Reading the interface of a SlyB minibinder

A small alanine sits on the face of a long helix in our target, the SlyB protein of Flavobacterium, with glutamine and serine nearby and a run of lysines farther along. A 68-residue minibinder is modelled against this face using its helices 1 and 2.

Target sequence: MKAHLLLLLLTIAPFAASAQFSSAQRQMNMSNNIVRQQNQMSLQIQRQQRDLANYSSMLATTENKLRTAEKKNEKLSRKLKEKQADLALKQERLSNLKNNNSPEKNITTAEKKTTEAEKKVRETNTKIQTTASQITALKSELEATKKEQEALKAKKEEKKRLKKEKKEAGE

Starting binder: SLQEEHKRLMRANQKVDEEIIDLELDGDPADAEELDRLKREDRQIQRQIQINNTAMFIAEEEAEAGAA

Co-folded model of the target and the binder:
Amino acid sequence: MKAHLLLLLLTIAPFAASAQFSSAQRQMNMSNNIVRQQNQMSLQIQRQQRDLANYSSMLATTENKLRTAEKKNEKLSRKLKEKQADLALKQERLSNLKNNNSPEKNITTAEKKTTEAEKKVRETNTKIQTTASQITALKSELEATKKEQEALKAKKEEKKRLKKEKKEAGE
Amino acid sequence: SLQEEHKRLMRANQKVDEEIIDLELDGDPADAEELDRLKREDRQIQRQIQINNTAMFIAEEEAEAGAA
Repeated sequence: MKAHLLLLLLTIAPFAASAQFSSAQRQMNMSNNIVRQQNQMSLQIQRQQRDLANYSSMLATTENKLRTAEKKNEKLSRKLKEKQADLALKQERLSNLKNNNSPEKNITTAEKKTTEAEKKVRETNTKIQTTASQITALKSELEATKKEQEALKAKKEEKKRLKKEKKEAGE
Repeated sequence: SLQEEHKRLMRANQKVDEEIIDLELDGDPADAEELDRLKREDRQIQRQIQINNTAMFIAEEEAEAGAA
């Protein structure tokens, strides 16, 4: 009789413990779901903050690159004026040598120097055209990045507004 | 402060970019190694700016959460 009482206590204790575990398990599962949902929102907010910081960094360094490219284009334009002036001087010297019936060696040398000056003008013009294309691309990149940043800011502010409304409604 | 570091990094980036353009405009082949060094430094500064900007945005969000 006492051994059967001990067996009954063992079988009753597991049932009572099982019911208590089932209720605790249900409450723990609800708490885990709430925590998991809060963690997913926190990760989403962190991702948005990282993306905003990345856009801000991209804008800042692209603006520096744009300023650098604009300075490069201004320096190239000044170099072009200098090389065009040099070409004009060499063309005038060549003309004078021909008009004075100078020795053919002197005319051939002046023709070579004039051709070299023409090449330098063309090379400088090519660099100006390349730099102008870079400036256009950088301005386009700035505008696109700024639009992406503003869109993300608007999305973040809308989420903040909706979160505030839910908090006030739940109180 | 993160704002002071940001200003320092942006000035450093601008200086390096200006040095790069000056060497590129001169076109001296003897400057090729210095130009490569400056371009590596420019990329390093840009990474530091990105790290500092991330820290600034995190600090701003923490301040806003504490104020609410």

All structures here are computed, and each change in binding reflects how a prediction rates the mutant's interface, with nothing measured. Every substitution is in the binder. Each mutant is made from and compared with the working design, the best so far, which changes only when a mutant improves on it.

Problem: Can you tell whether p.Gln14Lys, p.Glu18Asp and p.Gln50Asn together damage the interface?

Solution: Yes, predicted binding suffers greatly. Beforehand, binder Gln14 only grazes target Asn64 and Lys71, binder Glu18 forms a salt bridge with target Lys71, and binder Gln50 hydrogen-bonds to target Asn54. Shortening the latter two side chains may strain those links, but the mutant has no reliable pose to inspect.

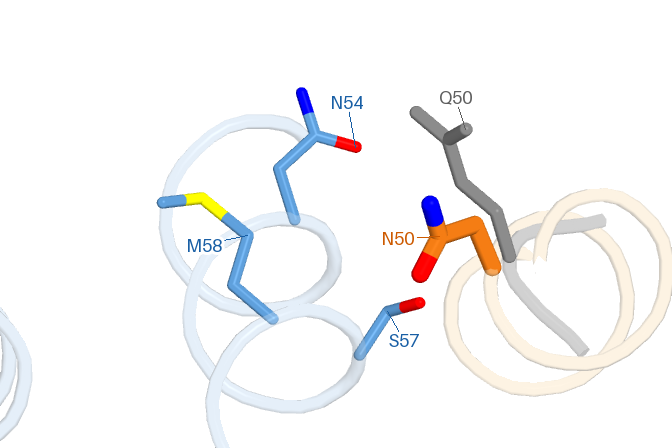
Binder p.Gln50Asn, overlaid on the earlier pose near target Asn54 and Ser57, with the old side chain gray, the new one orange and target residues blue. In every panel, a dashed line is a polar contact in that particular model; the text follows the consensus of the predictions, so the two can differ.

Problem: Is the mutant with just p.Gln14Lys and p.Gln50Asn worse at binding than the working design?

Solution: Yes, it is predicted to be worse, again without a trustworthy pose. The loss is smaller with binder Glu18 left in place, suggesting that its longer reach toward target Lys71 helps here.

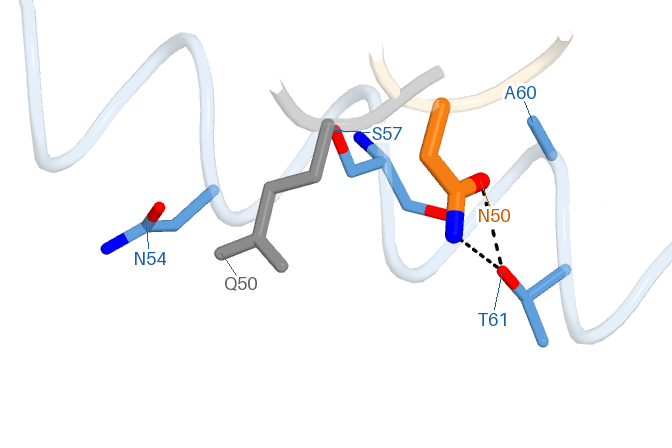
Binder p.Gln50Asn near target Asn54, Ser57 and Thr61.

Problem: Do p.Asp17Glu, p.Glu18Lys and p.Asp22Tyr weaken or strengthen the association?

Solution: They greatly weaken the predicted association, and no dependable pose emerges. Binder Asp17 originally rests against target Thr68, while binder Glu18 and Asp22 pair with target Lys71 and Lys75. Reversing one charge and removing another probably suits this positive stretch poorly.

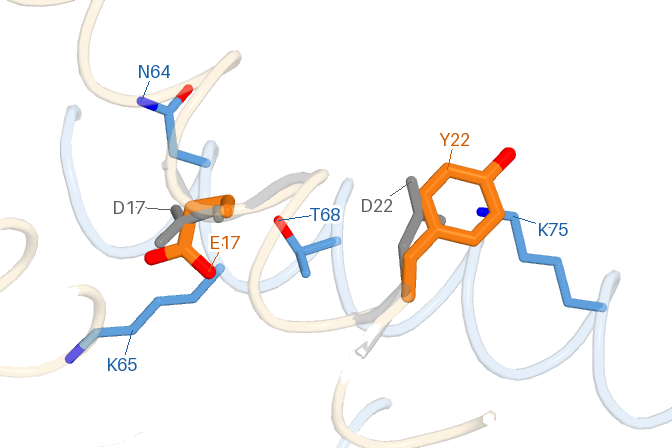
Binder p.Asp17Glu and p.Asp22Tyr, overlaid on the earlier pose near target Lys65, Thr68 and Lys75.

Problem: Does p.Asn13Leu damage the interface?

Solution: No, binding likely holds. Leucine in helix 1 cannot keep asparagine's hydrogen bond to target Asn64, but it still lies against that residue. Binder Asp17 picks up a hydrogen bond there, which may compensate.

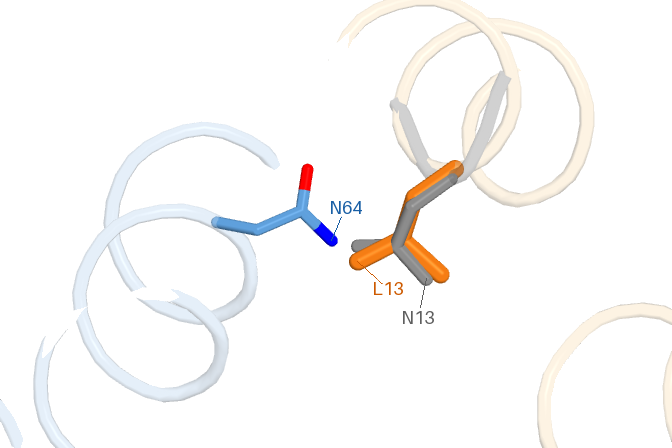
Binder p.Asn13Leu beside target Asn64, with the old binder overlaid on the new pose.

Problem: Is the p.Asn53Ser mutant worse than the working design?

Solution: No, it is predicted to be about equivalent. Both small polar side chains in helix 2 touch target Ser57. Elsewhere, gains and losses seem to balance: binder Asp17 gains a hydrogen bond to target Thr68, for instance, while binder Gln50 loses its bond to target Asn54.

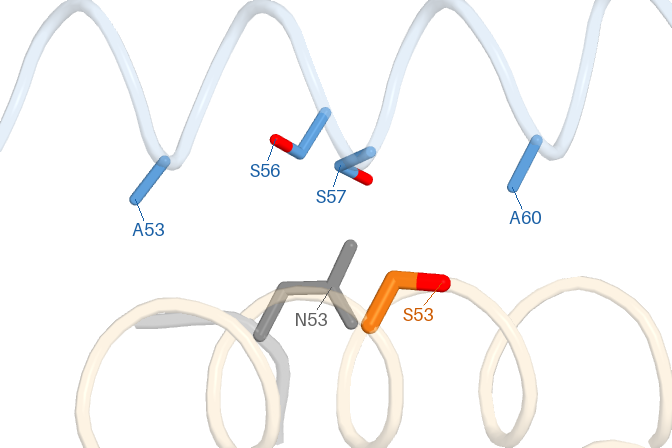
Binder p.Asn53Ser near target Ala53, Ser56 and Ser57.

Problem: Do p.Asn13Ser, p.Leu25Arg and p.Gln50Thr weaken or strengthen binding?

Solution: They weaken predicted binding sharply, leaving the pose uncertain. Binder Leu25 originally nestles against target Lys75 and Leu76, where arginine would bring positive charge among lysines. The shorter binder residues 13 and 50 may also miss their hydrogen bonds to target Asn64 and Asn54, so blame cannot be divided.

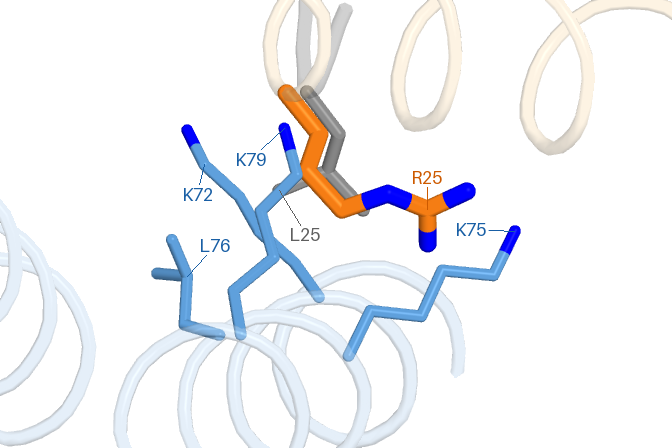
Binder p.Leu25Arg, overlaid on the earlier pose near target Lys75, Leu76 and Lys79.

Problem: Can you tell whether p.Gln14Lys, p.Gln50Asn and p.Phe57Tyr harm the interface?

Solution: They likely benefit binding, and all three enter the working design. Binder Tyr57 keeps phenylalanine's packing on target Leu52, Ala53 and Ser56, and adds packing and a backbone hydrogen bond with target Gln49. Binder Asn50 still bonds to target Asn54, and binder Lys14 only brushes the target. Since the other two substitutions fare worse without it, tyrosine appears responsible in this setting.

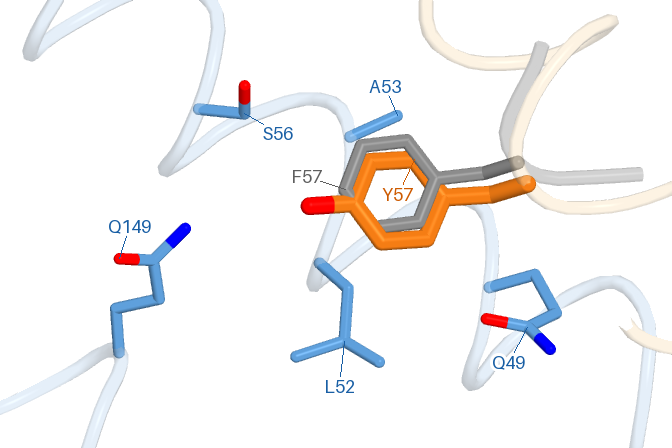
Binder p.Phe57Tyr near target Gln49, Leu52, Ala53 and Ser56.

Problem: Is the p.Asn13Thr mutant a poorer binder than the working design?

Solution: Yes, it is predicted to be far poorer, with no reliable pose. Binder Asn13 had a hydrogen bond to target Asn64, but leucine gave that up harmlessly in the starting design. Threonine's short, branched shape, which helices accommodate poorly, may matter more.

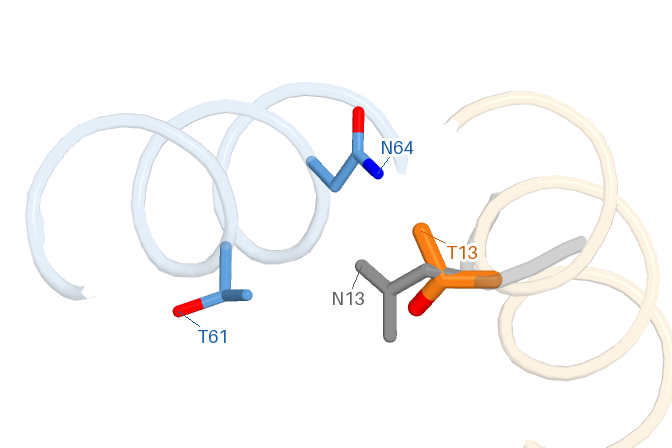
Binder p.Asn13Thr, overlaid on the earlier pose near target Thr61 and Asn64.

Problem: Do p.Leu25Asp and p.Tyr57Arg weaken or strengthen the association?

Solution: They weaken it greatly in the prediction, and the binder's placement becomes uncertain. Binder Leu25 had packed against target Leu76, and binder Tyr57 against target Leu52 and Ala53. Putting charges on both nonpolar patches probably costs packing at opposite ends of the interface.

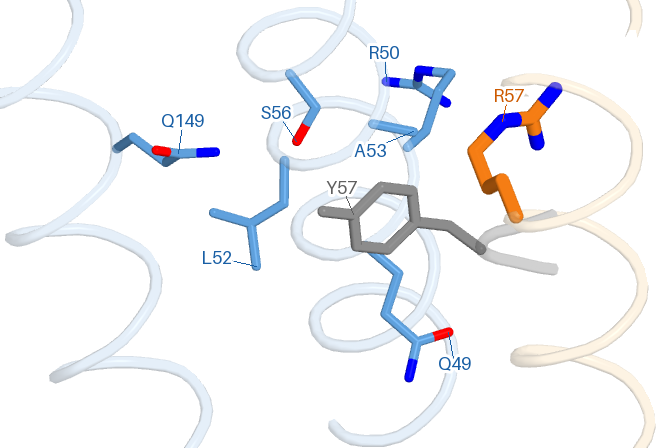
Binder p.Tyr57Arg near target Gln49, Arg50, Leu52 and Ala53.

Problem: Do p.Asn53Val and p.Thr54Phe damage the interface?

Solution: No, predicted binding benefits greatly, and both join the working design. Binder Val53 gives up asparagine's hydrogen bonds to target Ser56 and Ser57 but stays against target Ala53. Where threonine scarcely reached that alanine, binder Phe54 covers it along with target Gln49 and Arg50. Alanine's small size plausibly lets nonpolar groups come close, though neither substitution is tested alone.

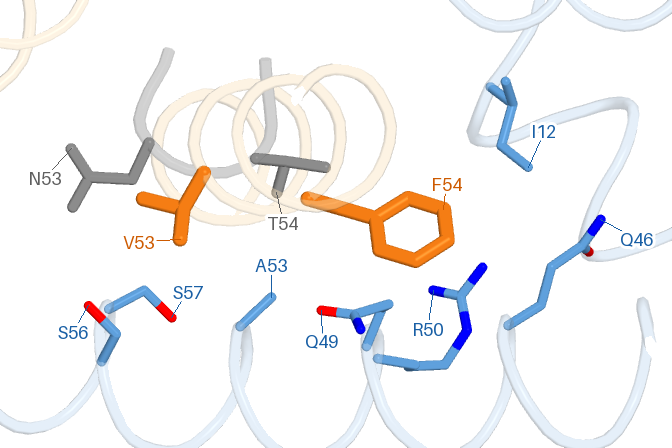
Binder p.Asn53Val and p.Thr54Phe near target Gln49, Arg50, Ala53 and Ser57.

Problem: Is the p.Leu25Glu mutant worse than the working design?

Solution: Yes, its predicted binding is worse. Binder Leu25 now lies against target Lys72 and Lys127. Glutamate instead touches target Lys75 and Leu76 and forms a salt bridge with target Lys79. That charge pair apparently cannot replace leucine's packing on the lysines' nonpolar stems.

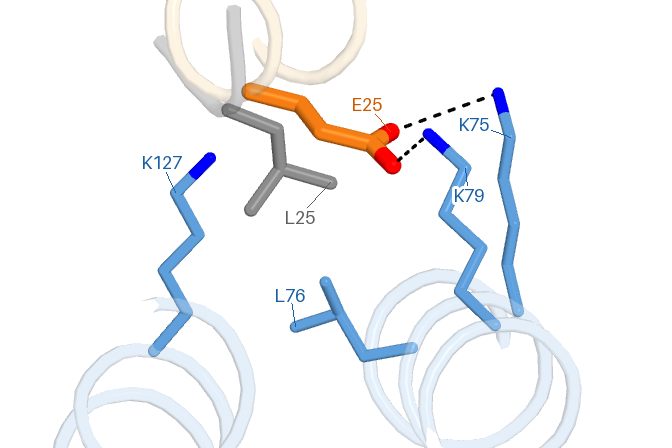
Binder p.Leu25Glu near target Lys75, Leu76, Lys79 and Lys127, with the old binder overlaid on the new pose.

Problem: Do p.Leu25Pro and p.Glu60Asp weaken or strengthen binding?

Solution: They are predicted to weaken it. Proline loses leucine's contact with target Lys127, hardly reaches target Lys72 and may disturb the binder's helix. Binder position 60 has no lasting target contact in either form, making proline the likelier cause.

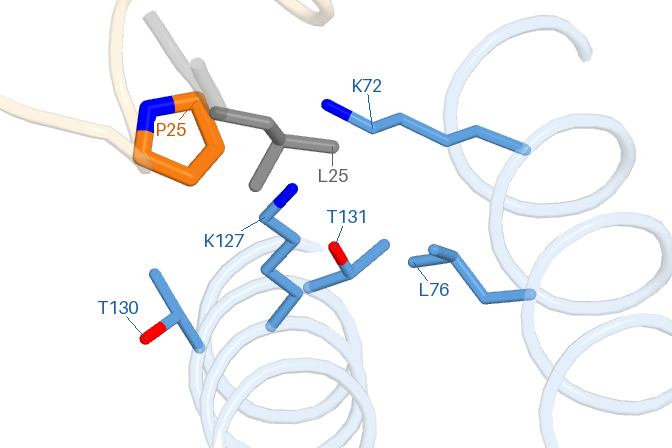
Binder p.Leu25Pro near target Lys72, Leu76 and Lys127.

Problem: Can you tell whether p.Ile49Val, p.Glu62Ala and p.Glu64Pro hurt the interface?

Solution: Yes, binding likely suffers. Binder Val49 still touches target Ser57, and binder position 62 stays out of steady contact. Binder Pro64, however, loses glutamate's salt bridge to target Lys160 and may distort helix 2. The pose also moves, so several effects could contribute.

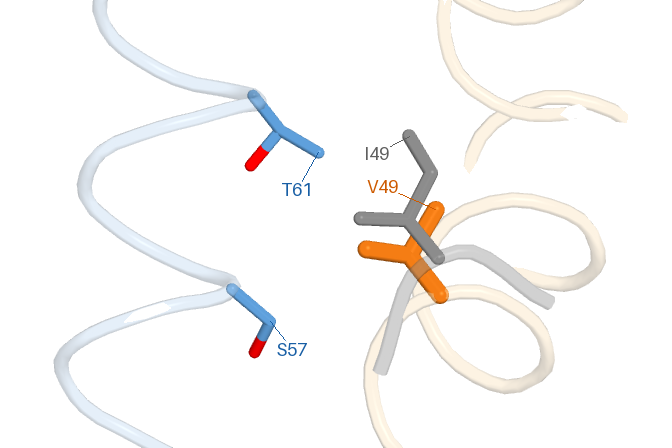
Binder p.Ile49Val near target Ser57 and Thr61.

Problem: Is the mutant with p.Lys14Met, p.Asp22Tyr and p.Tyr57Trp worse than the working design?

Solution: Yes, it is predicted to be much worse. Binder Met14 gains packing on target Asn64 and Arg67, but binder Tyr22 forfeits aspartate's salt bridge to target Lys72. The bulkier binder Trp57 trades target Gln49 for Lys153, and the pose shifts. The lost charge and the larger ring are both suspects.

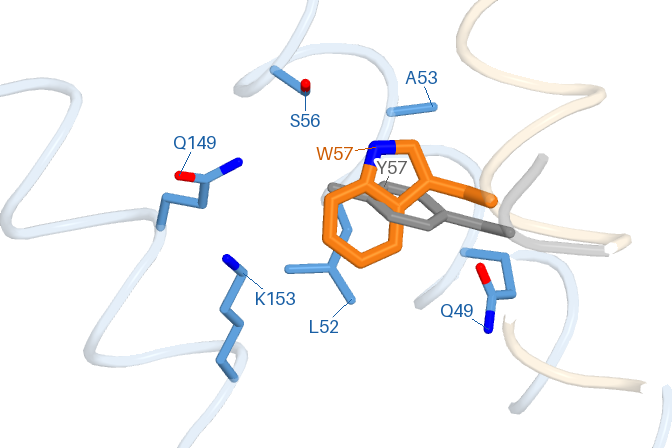
Binder p.Tyr57Trp near target Gln49, Leu52, Ala53 and Lys153.

Problem: Do p.Glu18Asp, p.Gln46Glu and p.Glu62Arg weaken or strengthen the association?

Solution: They weaken the predicted association. Binder Asp18 exchanges packing on target Thr68 for a salt bridge to target Lys71, binder Glu46 adds one to target Lys65, and binder Arg62 makes no steady contact. Meanwhile binder Met10, Asn13 and Asp17 lose contacts with target Asn64, Thr61 and Lys65 respectively, which may outweigh the new charge pairs.

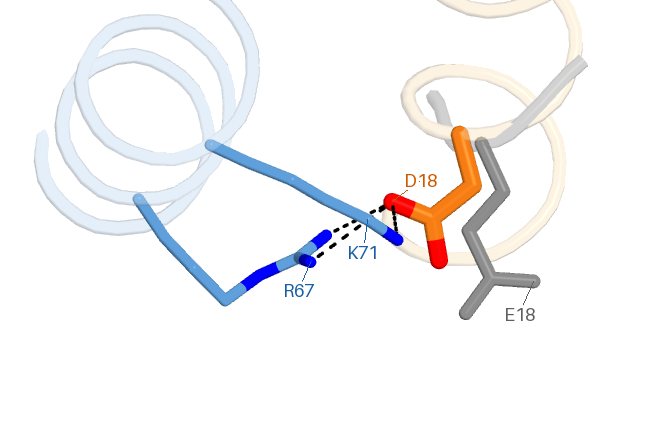
Binder p.Glu18Asp near target Arg67 and Lys71, with the old binder overlaid on the new pose.

Problem: Do p.Asn13Glu, p.Ile21Glu and p.Tyr57Phe damage the interface?

Solution: No, binding likely holds, in a shifted pose. Binder Glu13 keeps the hydrogen bond to target Asn64 and pairs with target Lys65. Binder Glu21 loses isoleucine's contact with target Ala69 but pairs with target Lys72. Binder Phe57 packs on the same residues as tyrosine, suggesting that the ring now matters more than the hydroxyl.

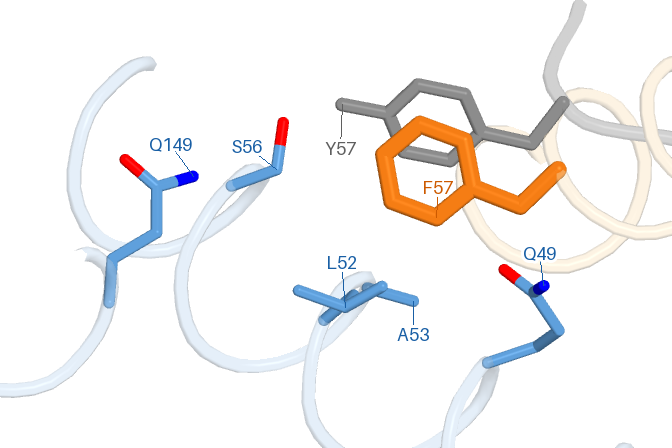
Binder p.Tyr57Phe near target Gln49, Leu52, Ala53 and Ser56.

Problem: Is the p.Ile21Leu mutant worse than the working design?

Solution: No, it is predicted to be better, and it becomes the working design. Both isomers pack on target Thr68, Ala69 and Lys72, so these contacts alone do not explain the gain. Leucine may seat helix 1 better, as binder Glu18 regains its salt bridge to target Lys71 and binder Leu25 reaches target Thr130.

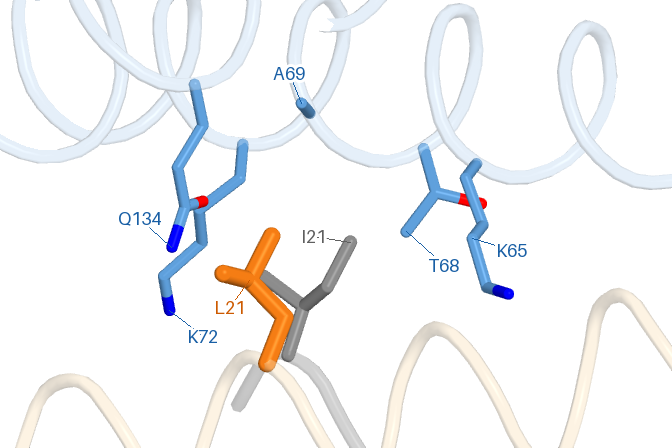
Binder p.Ile21Leu near target Thr68, Ala69 and Lys72.

Problem: Do p.Asp17Glu and p.Ile49Ala weaken or strengthen binding?

Solution: They weaken predicted binding greatly. Binder Glu17 keeps aspartate's contact with target Lys65 but loses target Thr68, while binder Ala49 scarcely reaches target Ser57, where isoleucine packed. Binder Leu25 and Asp26 also let go of target Lys127, suggesting that the disturbance spreads along the interface.

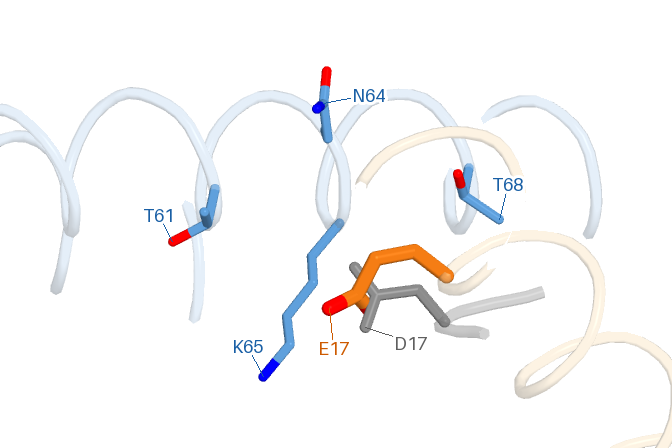
Binder p.Asp17Glu near target Asn64, Lys65 and Thr68.

Problem: Can you tell whether p.Asn13Tyr, p.Leu21Ala and p.Asn50Ser damage the interface?

Solution: Yes, binding likely suffers. Binder Tyr13 packs on target Thr61 and Asn64 and moves its hydrogen bond to target Lys65. Binder Ala21 gives up most of leucine's packing, and binder Ser50 keeps the bond to target Asn54 but loses that to target Ser57. The shifted pose also brings binder Lys14 near target Lys71, so lost packing and repulsion may both count.

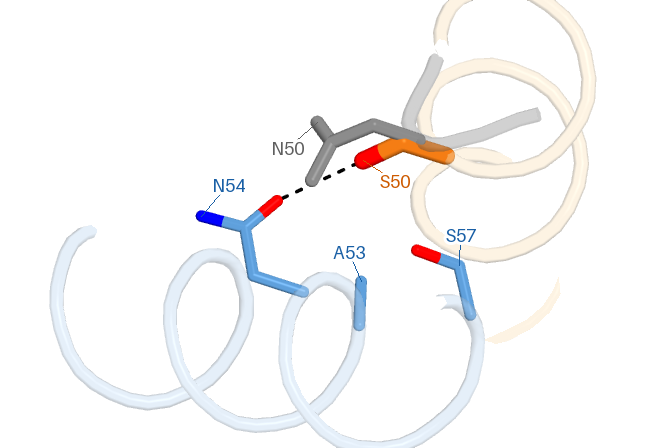
Binder p.Asn50Ser near target Ala53, Asn54 and Ser57.

The best design overall carries p.Gln14Lys, p.Ile21Leu, p.Gln50Asn, p.Asn53Val, p.Thr54Phe and p.Phe57Tyr. Its interface is confidently modelled, and its predicted binding is far better than that of the starting binder.

Final binder: SLQEEHKRLMRANKKVDEEILDLELDGDPADAEELDRLKREDRQIQRQININVFAMYIAEEEAEAGAA

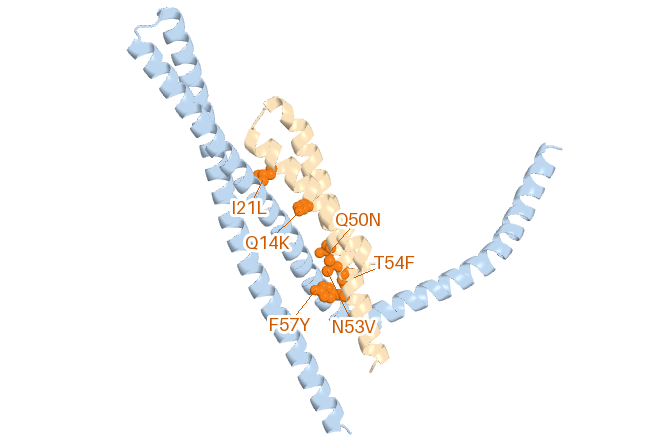
The whole final complex, with the target pale blue, the binder pale orange and side chains that differ from the start as orange spheres.

On helix 2, the predictions favor nonpolar cover around target Ala53: valine at binder position 53, phenylalanine at 54, and tyrosine or perhaps phenylalanine at 57. Binder Ile49 and Asn50 supply packing and hydrogen bonds around target Asn54 and Ser57, while binder Glu64 pairs with target Lys160.

On helix 1, they favor leucines at binder positions 21 and 25 against the stem of target Lys72, and acids at 17, 18, 22 and 26 facing the target's lysines. Binder Met10 and Asn13 meet target Asn64, and position 13 also accepts leucine or glutamate in the settings tried.

The predictions argue against threonine at binder position 13 and glutamate at 25. Less firmly, because these come in combinations, they discourage prolines at contact sites, alanine at 21 or 49, arginine or tryptophan at 57, and replacing the helix 1 acids or adding positive charge opposite the lysines. Here they favor keeping close packing over trading it for extra salt bridges.